Q: What are the starting molecules, and how do they sit together?
The target, a Paenibacillus phosphatase: MFRFIEDICEADSDVIVCAANGQGWMGGWLGKYIKMAGVAEALHYKTSGKIEKLSMQEAKRIQVIPGDVFITPCEEPLKAKYIFHAVTMKKPGQRSDLQYITECIKNIIRLAHKNELRSITIPLLGCGTGRLNEEDVLKIFQSCFLESGTLEFIIANPRLAKMNNNQ
The binder, a nanobody numbered sequentially: QVQLQESGGGLVQAGGSLRLSCAASGSILSKYDVDWDRQAPGKQRELVATIYSDGRIEYADSVKGRFTISRDNAKNTVYLQMNSLKPEDTAVYYCNAFEVEDGGYARKYWGQGTQVTVSS

A: Structures and outcomes here are all computed, with no experiment behind them. The binder's CDR3 runs along a target strand, G104 and A106 making backbone hydrogen bonds to target I71 and V69. On a neighbouring target helix, K106 and R110 meet binder F98 and form salt bridges with binder D33, D35 and D37. Each mutant is compared with the incumbent, the best design so far.

Q: Take D35->W, F98->D and G104->Q. D35 pairs with target R110, F98 rests on target K106 and R110, and G104 bonds to target I71. Do they strengthen binding?

A: No, predicted binding weakens, and no reliable pose emerges. Giving up both a salt bridge and an aromatic contact at the basic helix may be responsible.

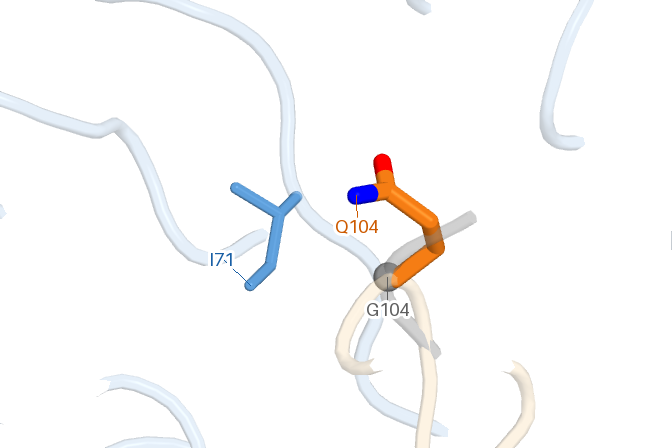
G104->Q beside target I71, with the old side chain gray, the new orange and target residues blue. Only one of the repeated predictions is pictured each time, with dashes for its possible hydrogen bonds; the text goes by what most predictions agree on, which may be fewer bonds.

Q: Do F98->Y and Y105->F improve binding? F98 covers target K106 and R110; Y105 lies against target I62 and F70.

A: No, the mutant is predicted to bind worse, with an uncertain placement. One hydroxyl is added and another removed, and no contacts reveal which matters.

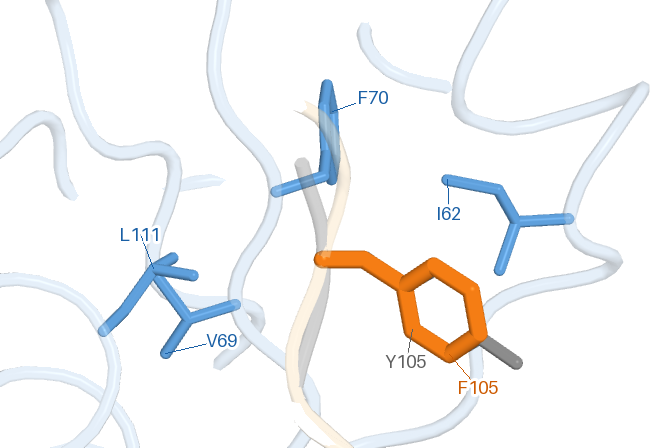
Y105->F with target I62, V69, F70 and L111.

Q: V100 touches target K114, and Y105 touches target I62 and F70. Are V100->L and Y105->D beneficial, detrimental or neutral?

A: Detrimental, by prediction, with no dependable pose. Aspartate probably suits that greasy patch poorly, though leucine could contribute.

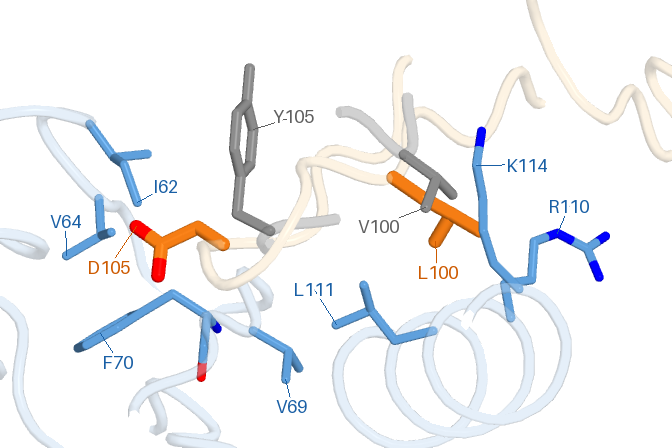
Y105->D and V100->L, overlaid on the earlier pose, near target I62, F70 and K114.

Q: Should I prioritize D33->W, Y52->H and Y105->F? D33 pairs with target R110, Y52 grazes it, and Y105 contacts target I62 and F70.

A: No, predicted binding falls, and the docking is doubtful. Tryptophan cannot keep D33's salt bridge, which is one plausible cause.

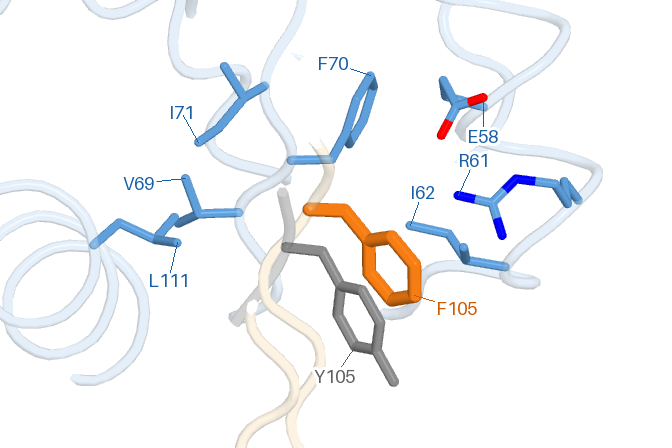
Y105->F near target I62, V69, F70 and I71.

Q: Summarise F98->R with A106->N. F98 lies on target K106 and R110; A106 bonds to target V69 and nestles against target N107 and L111.

A: Reduced predicted binding, without a convincing pose. Arginine would face two positive charges, and asparagine may crowd alanine's niche.

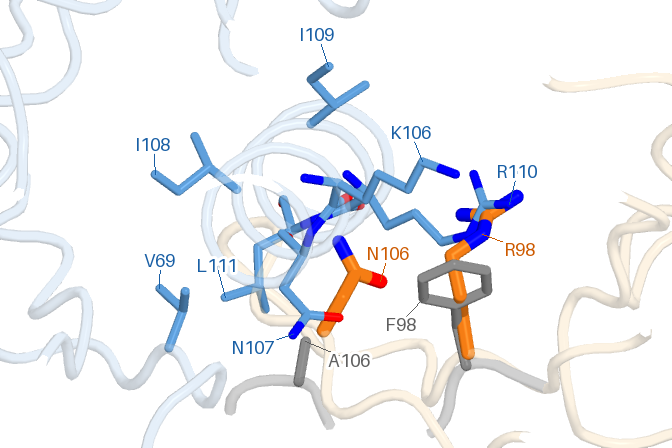
A106->N and F98->R, overlaid on the earlier pose, near target V69, K106, N107 and R110.

Q: Do F98->N and A106->N, at those same contacts, strengthen binding?

A: No, modelled binding weakens, and placement is again unresolved. With no added charge here, the lost ring or the enlarged residue 106 seems a likelier shared cause.

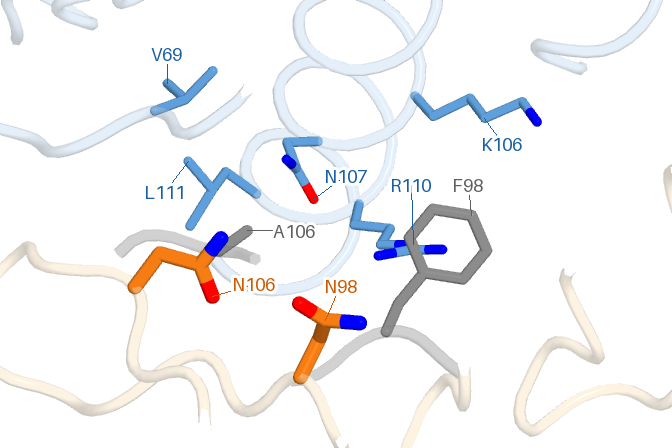
A106->N and F98->N near target V69, K106, N107 and R110.

Q: G103 brushes target E58 and R61, while A106 bonds to target V69. Do G103->V and A106->P help?

A: No, binding is expected to worsen, and no trustworthy pose appears. Proline has no backbone NH, so it may disrupt pairing with the target strand.

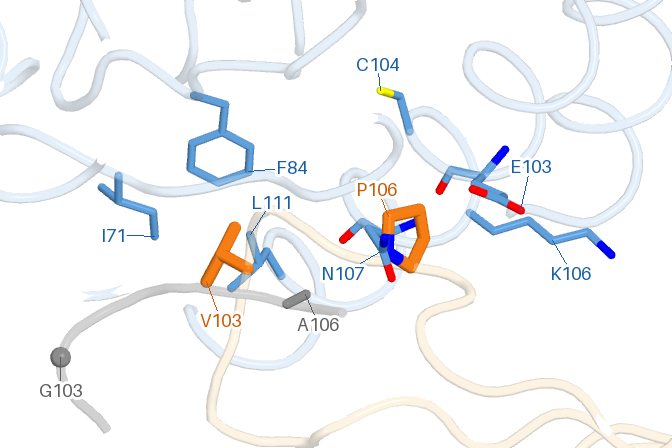
A106->P and G103->V, overlaid on the earlier pose, near target I71, N107 and L111.

Q: Which label fits V100->I with G104->K? V100 touches target K114, and G104 bonds to target I71.

A: Beneficial in the prediction, so this becomes the incumbent. Both contacts persist, and binder E101 gains a salt bridge to target R61. Isoleucine may cover the lysine's hydrocarbon stem better, while the backbone bond at 104 evidently needs no glycine. Neither replacement is isolated.

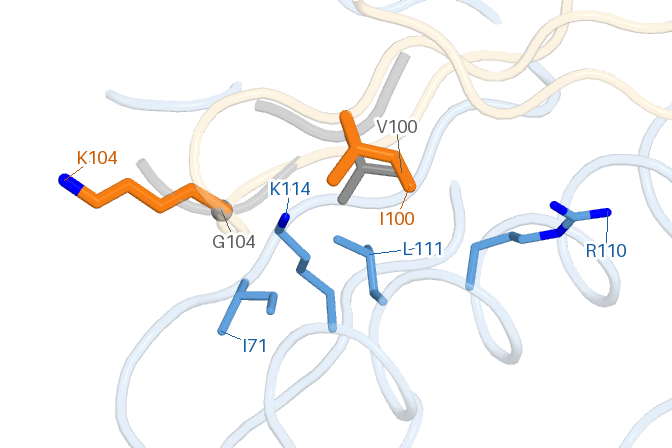
G104->K and V100->I with target I71, R110, L111 and K114.

Q: Should I prioritize Y105->F with K108->L? Y105 now rests on target I62, and K108 only skims target E103, K106 and N107.

A: Yes, predicted binding rises greatly, and both are carried forward. F105 contacts target I62 and D68, L108 settles against target E103 and K106, and binder W110 also reaches that lysine. Removing a positive charge beside target K106 plausibly helps. Y105->F appeared in earlier losing mutants, so its own share is unclear.

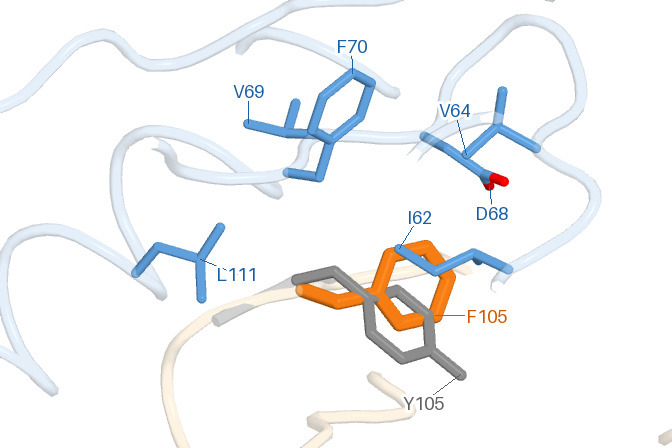
Y105->F near target I62, V64, D68 and F70.

Q: Summarise F98->G with F105->Y. F98 covers target K106 and R110; F105 touches target I62 and D68.

A: Sharply reduced predicted binding. The pose shifts, G98 hardly reaches target R110, Y105 keeps only target I62, and binder D33 loses a salt bridge to target K114. Since earlier incumbents accommodated Y105, the missing ring at 98 is the stronger suspect.

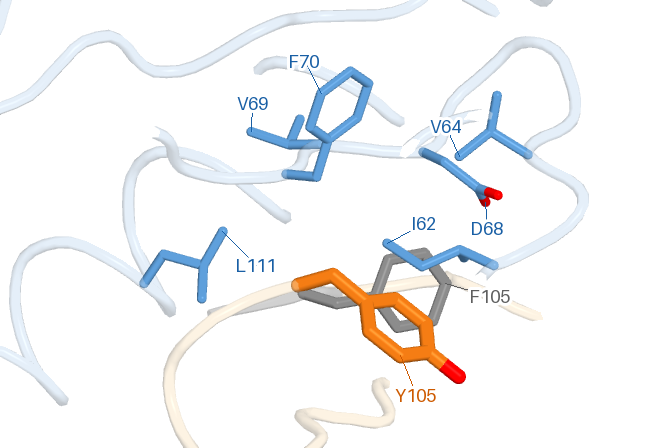
F105->Y near target I62, V64, D68 and F70.

Q: Y52 leans on target R110, and A106 fits against target V69, N107 and L111. Do Y52->V and A106->L strengthen binding?

A: No, computed binding weakens greatly, leaving no credible pose. Leucine may be too bulky where the backbones meet, and valine offers the arginine less surface.

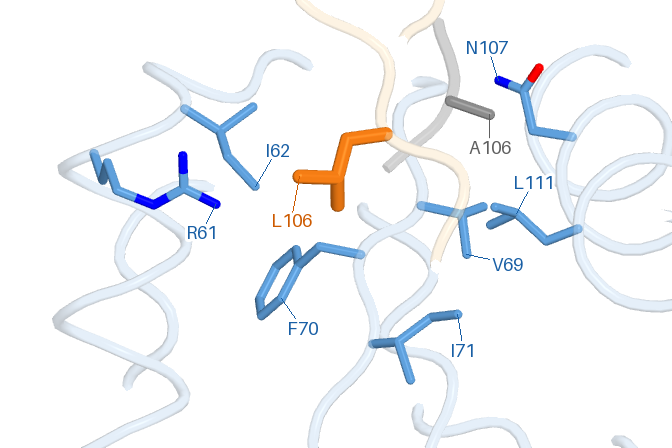
A106->L near target V69, N107 and L111.

Q: Do Y52->F and L108->F improve binding? Y52 contacts target R110; L108 contacts target E103 and K106.

A: Yes, predicted binding goes up, making a new incumbent. Both rings keep those partners. Binder W110 gains target Q99, while binder L47 loses target E147. The hydroxyl at 52 looks dispensable, but the contacts do not clearly explain the gain.

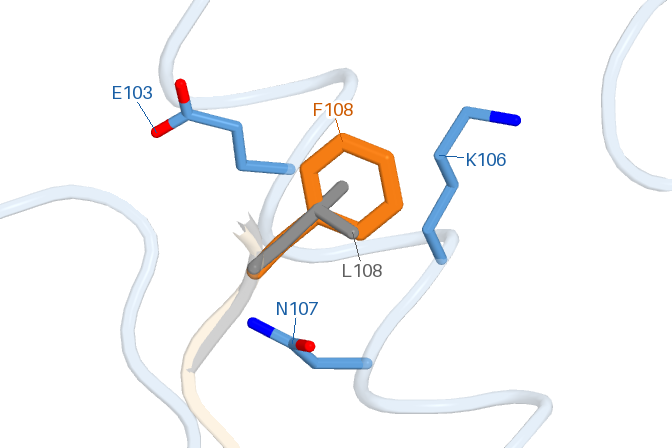
L108->F with target E103, K106 and N107.

Q: Label D35->Y, F98->D and A106->I. D35 pairs with target R110, F98 covers target K106 and R110, and A106 adjoins target V69, N107 and L111.

A: Strongly detrimental, as modelled, with no settled pose. A salt bridge, a ring and a snug fit are probably all disturbed.

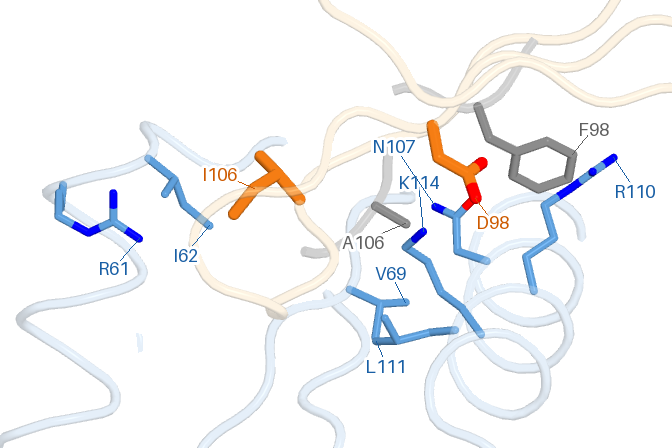
A106->I and F98->D near target V69, N107, R110 and L111.

Q: Should I prioritize S53->N with F108->L? S53 just reaches target K114, and F108 lies on target E103 and K106.

A: No, expected binding falls. N53 gains a hydrogen bond to target K114, and L108 keeps the ring's partners, so the contacts leave the loss unexplained.

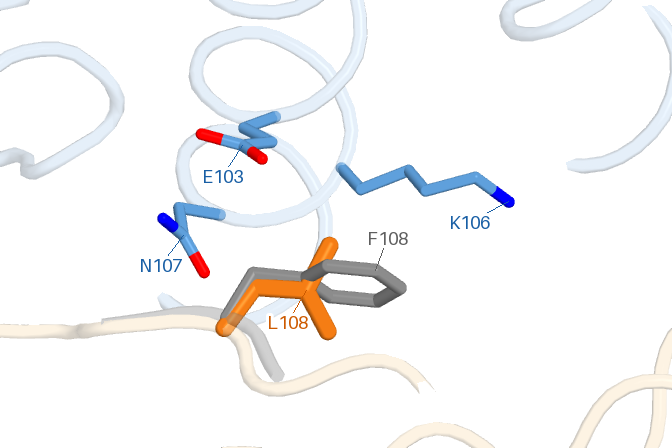
F108->L with target E103, K106 and N107.

Q: Summarise D102->N with G103->L. D102 has no lasting target contact; G103's backbone bonds to target N115.

A: Essentially unaltered predicted binding, so the incumbent stays. N102 remains free, while L103 keeps the bond and adds contact with target K114. This part of the loop seems tolerant.

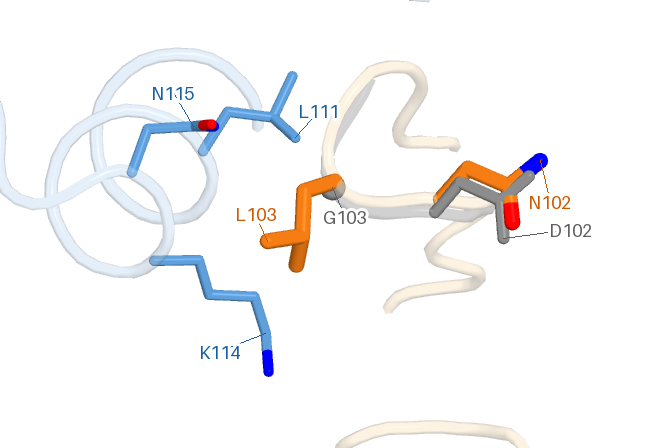
G103->L and D102->N near target L111, K114 and N115.

Q: Do E58->D and G103->L strengthen binding? Binder E58 makes no consistent contact, and G103 bonds to target N115.

A: No, predicted binding roughly matches the incumbent, which stays. D58 remains unengaged, L103 lies against target Y82 and N115, and binder F108 gains a backbone hydrogen bond to target N107. Leucine's changing partners suggest it has no defined pocket.

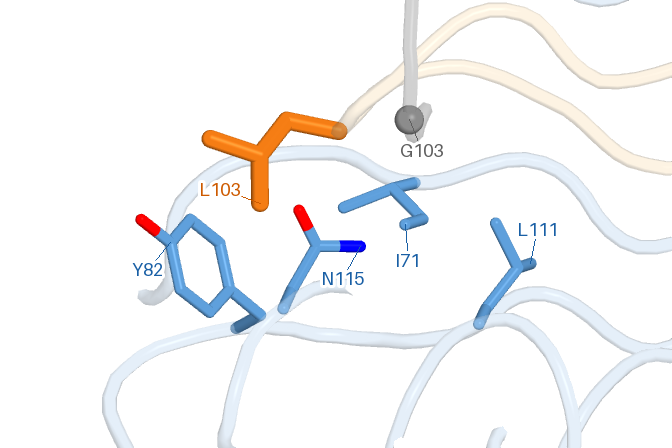
G103->L with target I71, Y82, L111 and N115.

Q: Do E101->V, G103->L and F108->L help? E101 pairs with target R61, G103 bonds to target N115, and F108 contacts target E103 and K106.

A: Yes, modelled binding goes up, and all three are kept. V101 gives up the salt bridge, L103 holds target N115 and touches target K114, and L108 retains its partners. Binder D35 gains a salt bridge to target K106, and binder Q44 and R45 reach target K139 and S143, while binder W110 leaves target Q99 and T102. The other two replacements brought no gain in earlier pairings, which points tentatively to V101 or the combination.

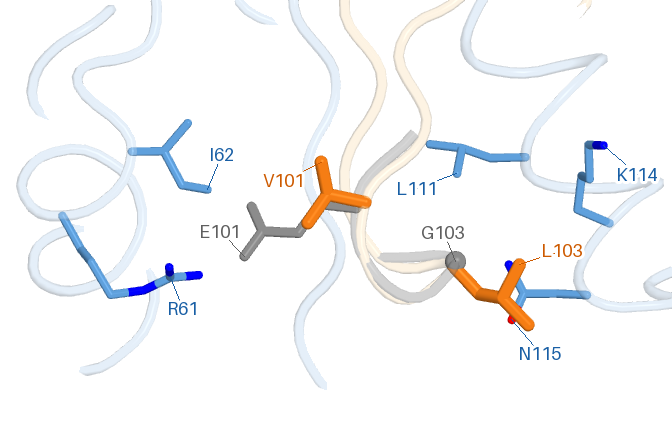
G103->L and E101->V near target R61, I62, K114 and N115.

Q: Which label fits D35->Y with F98->Y? D35 now pairs with target K106 and R110, and F98 covers both.

A: Strongly detrimental in the prediction. Y35 touches and hydrogen bonds to target R110, and Y98 keeps both partners, but D35's salt bridges vanish. Binder D37 also loses its bridge to target K106, D33 its packing on target R110, and Q44 its contact with target K139, although W110 regains target T102. Neutral rings apparently cannot substitute for the acidic cluster.

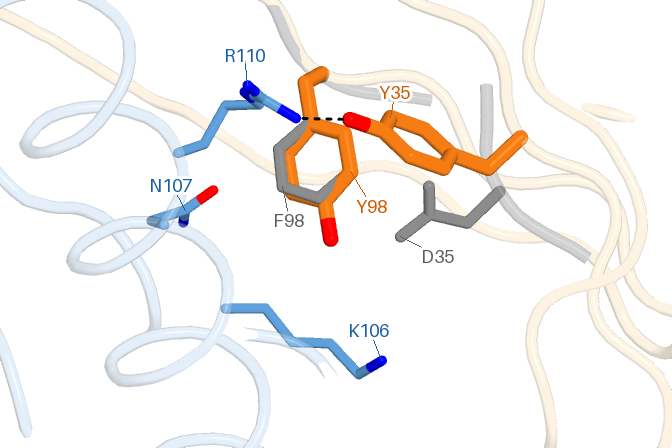
F98->Y and D35->Y with target K106, N107 and R110.

Q: Which design is best overall?

A: The incumbent carrying Y52->F, V100->I, E101->V, G103->L, G104->K, Y105->F and K108->L. It has a confidently modelled interface and is predicted to bind far better than the start.
Its sequence: QVQLQESGGGLVQAGGSLRLSCAASGSILSKYDVDWDRQAPGKQRELVATIFSDGRIEYADSVKGRFTISRDNAKNTVYLQMNSLKPEDTAVYYCNAFEIVDLKFARLYWGQGTQVTVSS

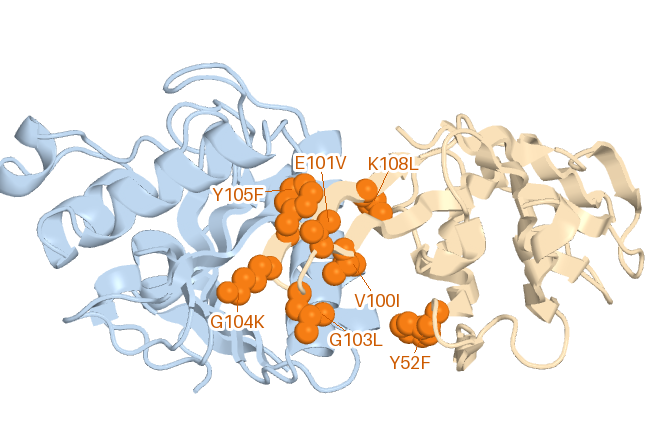
The final complex, target pale blue and binder pale orange, with side chains that differ from the start as orange spheres.

Q: What does this target want from a binder?

A: The predictions favor acids at binder 33, 35 and 37, facing target K106, R110 and K114, with phenylalanine at 98 and an aromatic ring at 52 alongside. They favor CDR3 backbone pairing with target V69 and I71, small alanine at 106, and binder R107 bridging to target D68. Hydrophobic side chains suit the surrounding positions: isoleucine at 100, phenylalanine at 105, and leucine or phenylalanine at 108, with binder W110 against target E103 and K106. Binder 102 and 103 appear more forgiving.

They argue against trading binder D33 or D35 for rings, replacing F98, or putting larger residues or proline at 106, and probably against a positive charge at 108. Every mutant combines replacements, so these preferences are inferred from patterns.